# Interface substitutions in an antibody Fv designed against an Aphanomyces astaci Myb-like protein

The binder, an antibody Fv, covers a two-part surface on a Myb-like domain-containing protein from Aphanomyces astaci. One part is a loop bearing a phenylalanine and two adjacent arginines, and the other is a helical face whose hydrophobic side chains are bordered by charged ones.

Target sequence: MATPTKRRNFTEEEDIMLLQQVTLEMPFQARRGQVMERWAEVASGLNTADEFRRTDIDAKKACNHFILLLDAHRKDNN

Starting Fv: VH: EVQLVESGGGLVQPGGSLRLSCAASGFTISYIEMHWVRQAPGKGLEWVAGIDTRDDETYYADSVKGRFTISADTSKNTAYLQMNSLRAEDTAVYYCARDDLGDPAFDHYWGQGTLVTVSS VL: DIQMTQSPSSLSASVGDRVTITCRASQDINLLLAWYQQKPGKAPKLLISWARILQSGVPSRFSGSGSGTDFTLTISSLQPEDFATYYCQQRFSTTLTFGQGTKVEIK

A model of the two together, with the target as the first chain:
């Protein structure tokens, strides 16, 4: 039995699914004051996808991880 | 080149009115947020008002509600701040800024500011 | 309104020093915080969005951290051109409140 992993970063496949869900929900188009509600929709979409095997994603985790990916991309492009 | 140019500042007596303009170039003000931020002499930044040009929804700081009105005219690519019932504490440099709902990939731009002095 | 409290109000530091400025929100704002730099006589300049995303053209000695209510701007090695006032701004609510500012002076 593999030991239970501690809370870890997204896999590459999970990253792709997050980016796809962000494209569907467009959380940056939310009205002023509703941004985190839109990220909750991103998280909901991920949690209901059969291929997304995690069930521990909420609005904060989805948002935080997307910001991490975006930050990493900006550094690579620089 | 993106530019924001404020105008319409000046000296006005308490109780008076002024209309500030923010002319945009290098982008279209449709489908974005435009904001006004002020800074009293020797003081910090204070957000004043914002407008979402997608549907003209407006937002105001409590200090200016009922006295100031933000608007946008997309045909002139210009945002406005109508300031009524001016008070001495409204004395500040007024900046306009382009903002886009917190998108981290979107560039933010500020104008140079226009001075409003409210004094007897 | 969400209150933003910066600390310290001012500081003096030498070139090469590590400078840390903090910002505390009166409620949870997730990562919806921006940092601005303002030099005398100039409009503010956005340095960091979403608490940690460095804006284009901003030197890598600047970094942001924190989430929720407590946030930090760090300058890892202070340079003479970093003399300025720094502001945090919450971007969570329909109003966009700024902190009161932190003036950084170079000795």
């Amino acid at each position: 039995m593999a030991t239970p992993t501690k809370r870890r970063n997204f896999t590459e496949e999970e990253d792709i699914m997050l980016l796809q869900q962000v494209t569907l929900e467009m959380p940056f188009q939310a009205r002023r004051g509703q941004v985190m509600e839109r990220w909750a929709e991103v998280a909901s979409g991920l949690n209901t996808a059969d291929e997304f095997r995690r069930t521990d994603i909420d609005a904060k985790k989805a948002c935080n991880h997307f910001i991490l990916l975006l930050d990493a991309h900006r550094k690579d492009n620089n | 080149e993106v530019q924001l140019v404020e105008s319409g500042g000046g000296l006005v007596q308490p109780g008076g009115s002024l209309r500030l303009s923010c002319a945009a170039s290098g982008f279209t003000i449709s489908y974005i947020e435009m904001h006004w931020v002020r800074q009293a002499p020797g003081k910090g930044l204070e957000w004043v008002a914002g407008i979402d040009t997608r549907d003209d929804e407006t937002y105001y700081a409590d200090s200016v509600k009922g006295r100031f009105t933000i608007s946008a005219d997309t045909s002139k690519n210009t945002a406005y701040l109508q300031m009524n019932s001016l008070r001495a504490e409204d004395t500040a440099v007024y900046y306009c800024a382009r903002d886009d709902l917190g998108d981290p990939a979107f560039d933010h731009y500020w104008g140079q500011g226009t001075l409003v002095t409210v004094s007897s | 309104d969400i209150q933003m409290t910066q600390s310290p109000s001012s500081l003096s530091a030498s070139v090469g020093d590590r400078v840390t400025i903090t910002c505390r929100a009166s409620q949870d704002i997730n990562l919806l915080l921006a940092w601005y730099q303002q030099k005398p006589g100039k409009a503010p300049k956005l340095l960091i969005s979403w608490a940690r995303i460095l804006q284009s053209g901003v030197p890598s000695r600047f970094s942001g951290s924190g989430s929720g209510t407590d946030f930090t701007l760090t300058i890892s090695s202070l340079q003479p051109e970093d003399f300025a006032t720094y502001y945090c701004q919450q971007r969570f609510s329909t109003t966009l409140t700024f902190g009161q500012g932190t003036k950084v002076e170079i000795k």

Residues are numbered sequentially along each chain. All structures and effects described here are computed, and none rests on a binding measurement. Each round modifies the current lead, initially the starting Fv.

## 1. Light-chain I53V and T94A

This pair is predicted to destabilize the complex. In the current lead, light-chain Ile53 rests against target Ile67, Asp71 and Arg74, and light-chain Thr94 against target Arg32. Both substitutions shorten a contacting side chain and may loosen the packing, although the variant cannot be placed reliably on the target.

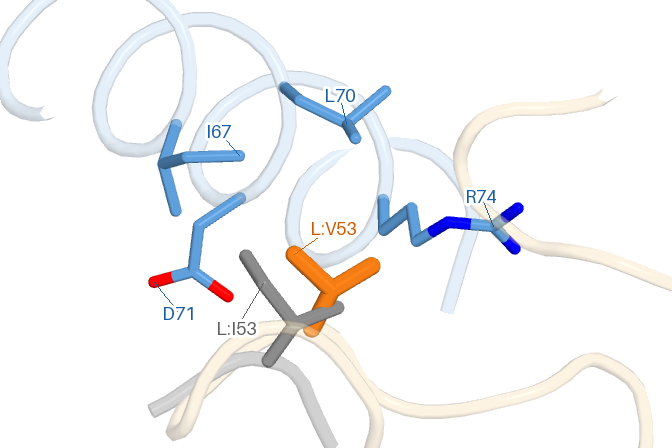
Light-chain I53V is shown with target Ile67, Leu70, Asp71 and Arg74, the old side chain in gray, the new in orange and the target residues in blue. Throughout, dashed lines are the polar contacts of just the one model drawn; only those that persist from model to model count as bonds in the text.

## 2. Heavy-chain L101D and light-chain T94A

The variant comes out behind in the prediction. Heavy-chain Leu101 has no persistent target contact beforehand, while the alanine again trims a neighbor of target Arg32. The new binding geometry is uncertain, and either substitution could be responsible.

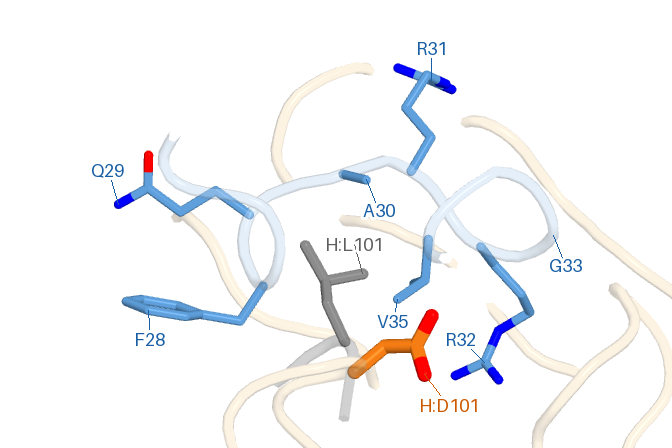
Heavy-chain L101D is shown with target Phe28 through Gly33 and Val35.

## 3. Heavy-chain L101M and D103N

By the score, this pair is level with the current lead, which is retained. The methionine grazes target Phe28, Ala30 and Arg32, and the asparagine, like the aspartate before it, only brushes Phe28. Heavy-chain Pro104 and light-chain Trp50 lose their packing against that phenylalanine, perhaps offsetting any small gain.

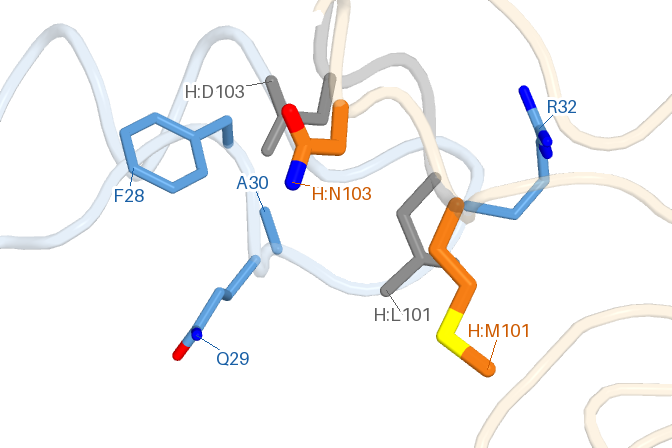
Heavy-chain L101M and D103N appear with target Phe28, Gln29, Ala30 and Arg32.

## 4. Light-chain L31H and R52Y

These substitutions are computed to be strongly unfavorable. Both original side chains lie against target Ile67, and the leucine also meets target Asn64. Rigid rings may fit this helix less well than flexible chains, but no dependable model of the new complex confirms this.

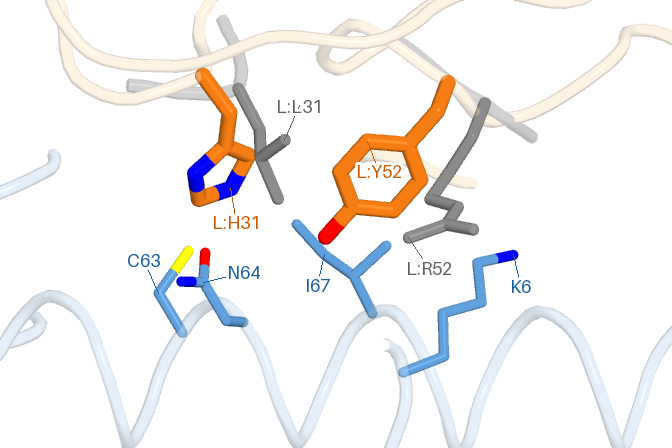
Light-chain L31H and R52Y appear with target Lys6, Cys63, Asn64 and Ile67.

## 5. Heavy-chain R54K and Y59R

The result is inferior by the score. Heavy-chain Arg54 originally hydrogen-bonds to the backbone of target Gln29, and heavy-chain Tyr59 lies against target Arg32. The new contacts are unresolved, but lysine may reproduce that bond poorly, and the incoming arginine may be repelled by the basic loop.

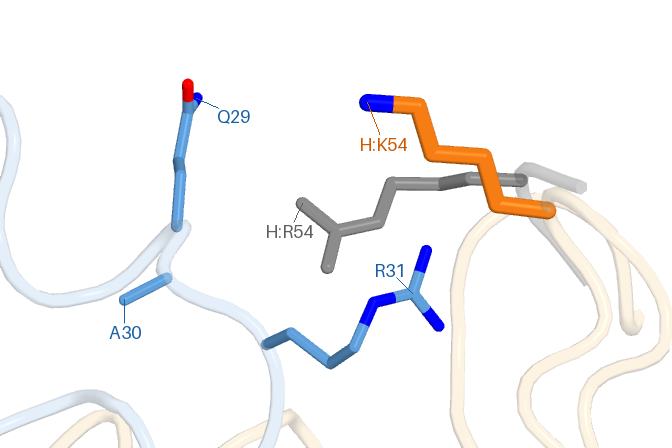
Heavy-chain R54K is drawn with target Gln29, Ala30 and Arg31.

## 6. Heavy-chain R54T and Y59K

This combination comes out far behind in the prediction. Threonine is probably too short to replace the arginine's bond to target Gln29, while lysine exchanges the ring beside target Arg32 for a positive charge. Both explanations rely on the old contacts, because the variant has no well-defined placement.

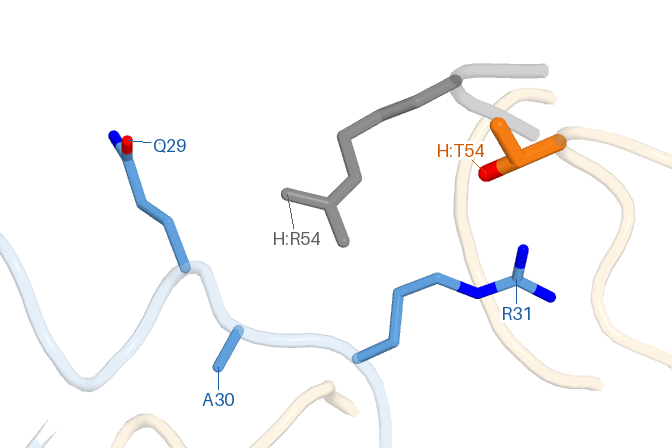
Heavy-chain R54T is drawn with target Gln29, Ala30 and Arg31.

## 7. Light-chain S93Y

On its own, this substitution is predicted to destabilize the complex. The serine sits at the very edge of contact with target Arg32 and Gly33. A large ring may not fit beside that loop, although the model leaves its position uncertain.

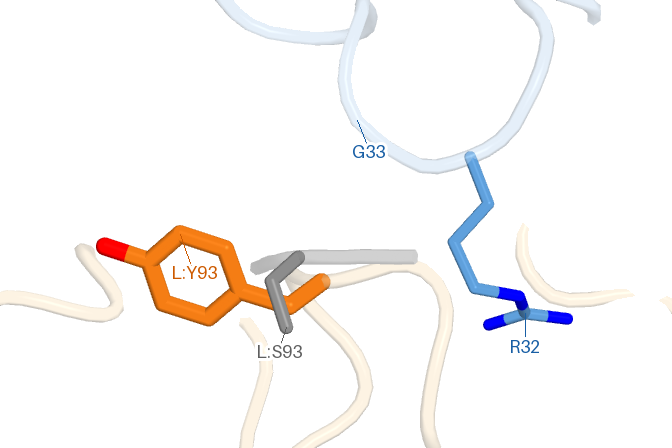
Light-chain S93Y is shown with target Arg32 and Gly33.

## 8. Heavy-chain L101D and G102P

Together these are computed to be unfavorable. Proline packs against target Phe28 and Val35, where glycine only brushed Phe28, and aspartate makes a marginal contact with target Arg32 that leucine lacked. The added contacts do not explain the decline, which might reflect a constrained CDR-H3 backbone or the cost of desolvating aspartate.

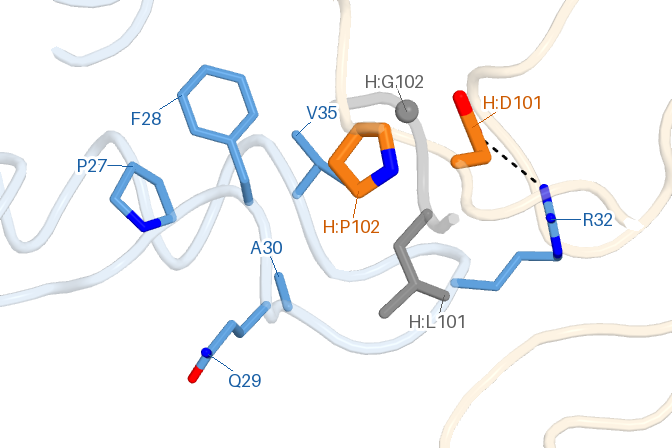
Heavy-chain G102P and L101D appear with target Pro27 through Ala30, Arg32 and Val35.

## 9. Heavy-chain Y59H and light-chain S93L

By the score, the pair is inferior to the current lead. Histidine offers target Arg32 a smaller ring than tyrosine does, and leucine adds bulk where serine skims target Arg32 and Gly33. Either could weaken the fit, and the modelled complex is too uncertain to say which.

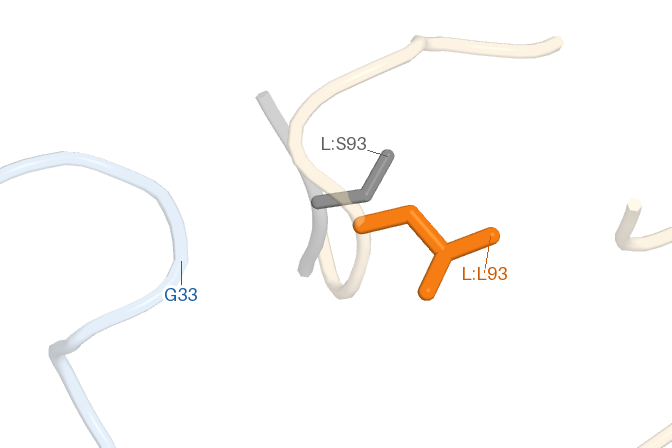
Light-chain S93L is shown with target Gly33.

## 10. Light-chain S56A and R91W

The prediction is essentially unchanged, and neither substitution is kept. Alanine preserves the serine's glancing contact with target Arg74. Tryptophan removes a positive charge near target Arg32 but scarcely reaches that residue or target Val35. Any electrostatic relief may be cancelled by lost packing between heavy-chain Tyr59 and target Arg32, and between light-chain Leu32 and target Met36.

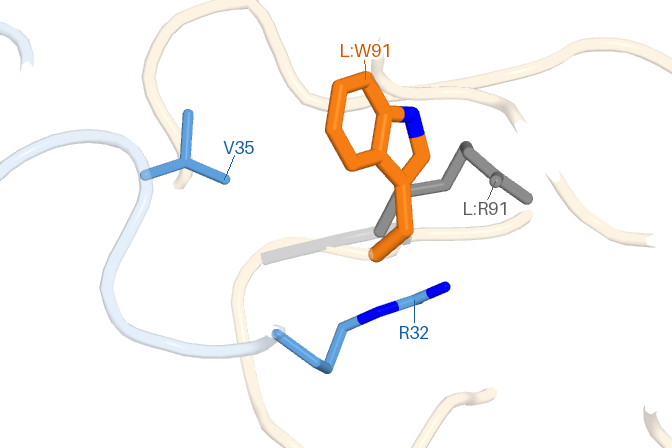
Light-chain R91W is drawn with target Arg32 and Val35.

## 11. Light-chain S93G

This substitution is predicted to stabilize the complex, and the variant becomes the current lead. Glycine grazes target Arg32 and Gly33 just as serine does, so contacts alone do not account for the gain. Given the earlier tyrosine and leucine variants, minimal bulk or greater backbone freedom plausibly suits this position.

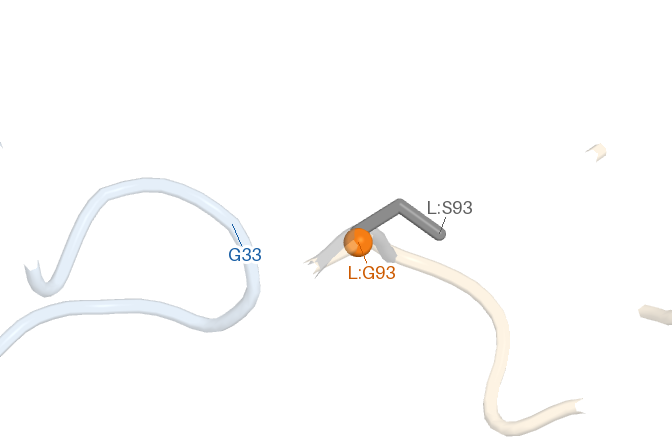
Light-chain S93G is shown with target Gly33.

## 12. Light-chain D28F and L32M

The pair is computed to be about neutral and is not carried forward. Phenylalanine replaces a salt bridge to target Lys60 with packing, while methionine keeps the leucine's contact with target Val35 but loses target Met36. A new hydrogen bond between light-chain Asn30 and target Asn64 may help balance these losses.

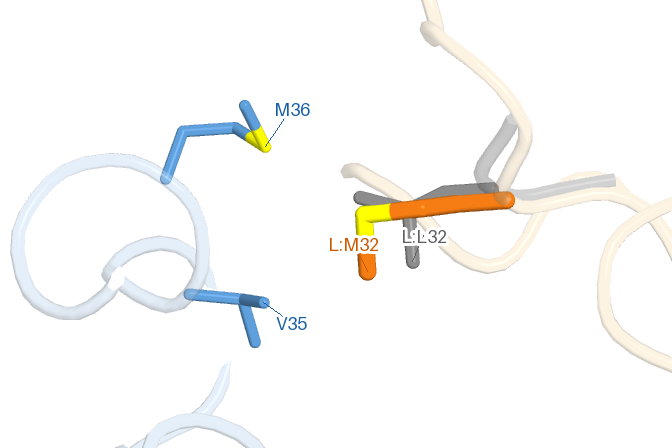
Light-chain L32M appears with target Val35 and Met36.

## 13. Heavy-chain G102M and light-chain F92L

This variant comes out ahead in the prediction, and both substitutions enter the current lead. Methionine adds a faint contact with target Gln29 to the one glycine made with target Phe28. Leucine gives up the phenylalanine's packing against target Met36, only skimming it and target Gly33.

The benefit may be indirect. The backbone of heavy-chain Leu101 gains a hydrogen bond to target Gln29, and heavy-chain Pro104 reaches target Phe66, although light-chain Trp50 loses target Phe28. The contributions of the two substitutions cannot be separated.

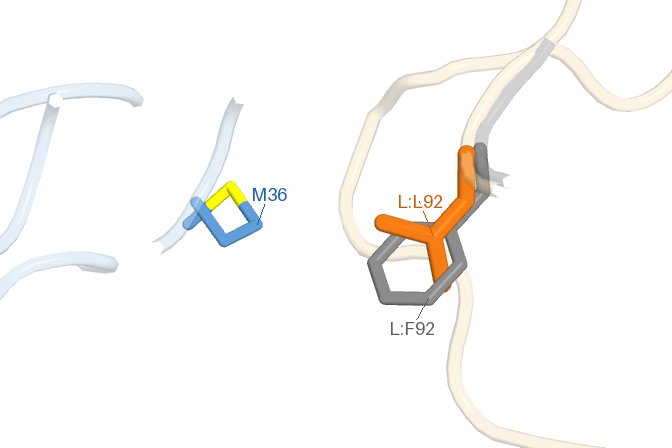
Light-chain F92L is drawn with target Met36.

## 14. Heavy-chain D99R and A105Y

The combination is superior by the score and becomes the current lead. Whereas aspartate hardly meets target Arg32, arginine hydrogen-bonds to the backbone of target Phe28, despite bringing its positive charge near Arg32. Tyrosine keeps the alanine's packing against target Arg74, extends it to target Leu70 and hydrogen-bonds to target His73. A ring with a polar tip seems well matched to this mixed surface.

Elsewhere, heavy-chain Phe106 settles against target Phe28, heavy-chain Asp107 forms a salt bridge with target Arg74, and the backbone of light-chain Gly93 hydrogen-bonds to target Arg32. Light-chain Leu96 loses its contact with that arginine. The gain can be assigned only to the pair.

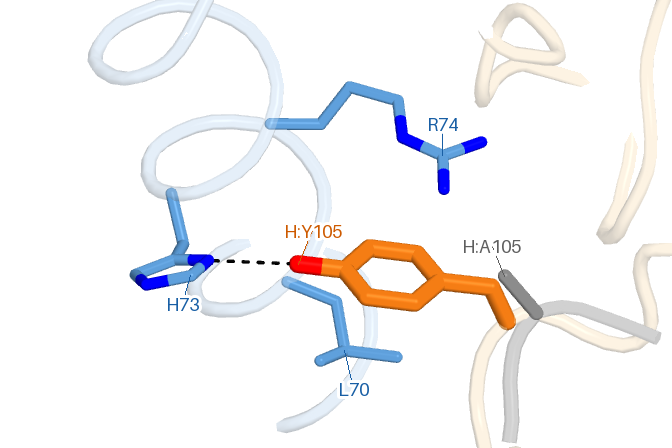
Heavy-chain A105Y is shown with target Leu70, His73 and Arg74.

## 15. Heavy-chain L101S

This single change is predicted to destabilize the complex greatly. In the current lead, the leucine both packs against target Gln29 and hydrogen-bonds to it through the backbone, whereas serine holds no lasting contact. Heavy-chain Arg99 also loses its bond to target Phe28, and heavy-chain Pro104 leaves target Phe66. New packing by heavy-chain Tyr105 on target Val35 and light-chain Leu96 on target Arg32 does not compensate.

A large hydrophobic residue here may support the shape of CDR-H3. That would agree with the earlier paired variants, in which methionine is tolerated and aspartate accompanies a decline.

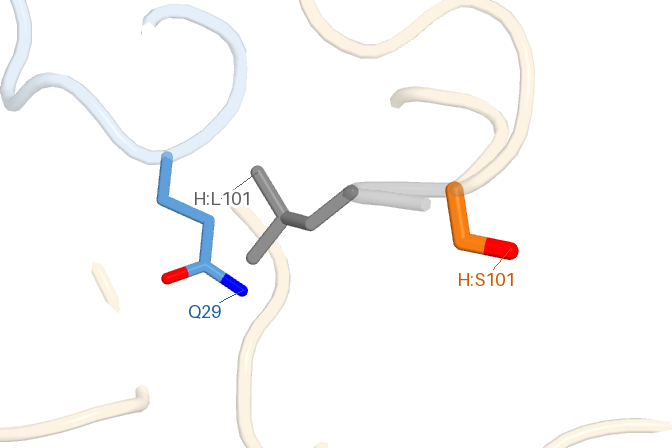
Heavy-chain L101S appears with target Gln29.

## 16. Heavy-chain Y59E and light-chain I53E

The two glutamates are computed to be highly unfavorable. Heavy-chain Glu59 retains little of the tyrosine's contact with target Arg32. Light-chain Glu53 forms a salt bridge with target Arg74, but loses the isoleucine's contact with target Leu70 and puts negative charge beside target Asp71.

Heavy-chain Pro104 also separates from target Phe66 and Leu70. Repulsion and lost hydrophobic packing probably outweigh the contacts that heavy-chain Glu33, Asp52 and Glu57 gain with the target's loop arginines.

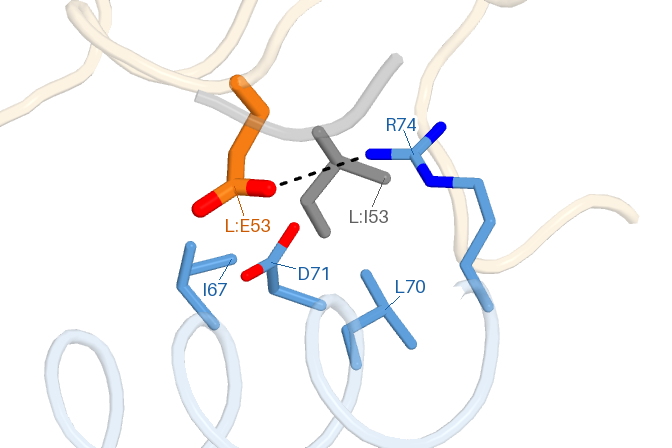
Light-chain I53E is drawn with target Ile67, Leu70, Asp71 and Arg74.

## Final design and target preferences

The best design is the one from round 14, which comes out far ahead of the starting Fv in the prediction and has a confidently modelled interface. It carries heavy-chain D99R, G102M and A105Y, together with light-chain F92L and S93G.

Final Fv: VH: EVQLVESGGGLVQPGGSLRLSCAASGFTISYIEMHWVRQAPGKGLEWVAGIDTRDDETYYADSVKGRFTISADTSKNTAYLQMNSLRAEDTAVYYCARRDLMDPYFDHYWGQGTLVTVSS VL: DIQMTQSPSSLSASVGDRVTITCRASQDINLLLAWYQQKPGKAPKLLISWARILQSGVPSRFSGSGSGTDFTLTISSLQPEDFATYYCQQRLGTTLTFGQGTKVEIK

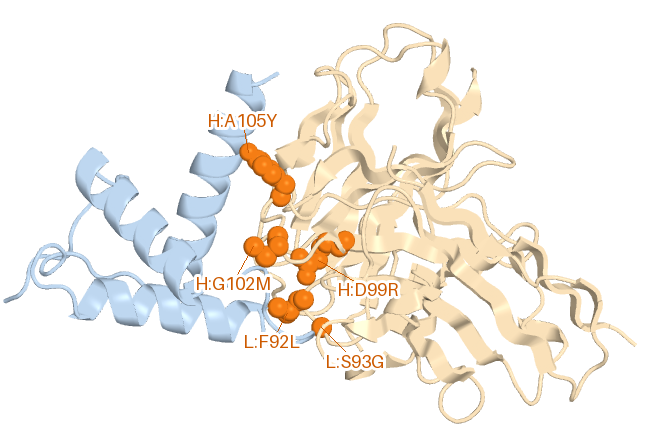
The whole final complex is shown with the target in pale blue, the binder in pale orange and the side chains that differ from the start as orange spheres.

At the target's loop, the predictions favor acidic partners for the arginines: heavy-chain Asp52 and Asp55 for target Arg31, and heavy-chain Glu33 for target Arg32, with the aromatic heavy-chain Tyr59 alongside. Long hydrogen-bond donors, heavy-chain Arg54 and Arg99, reach the loop's backbone. Single substitutions give the clearest evidence, supporting hydrophobic leucine at heavy-chain position 101 and glycine at light-chain position 93.

On the helical face, the predictions favor hydrophobic and aromatic cover. Light-chain Leu31, Trp50 and Ile53 surround target Ile67, while heavy-chain Pro104, Tyr105 and Phe106 span target Phe66, Leu70 and the loop's Phe28. At the margins, light-chain Asp28 and heavy-chain Asp107 pair with target Lys60 and Arg74, respectively.

The predictions disfavor bulk at light-chain position 93 and a small polar residue at heavy-chain position 101. Paired substitutions argue, less directly, against replacing heavy-chain Arg54 or Tyr59, placing rings at light-chain positions 31 and 52, shortening light-chain Ile53 or Thr94, and introducing an acid beside target Asp71, even one that gains a salt bridge.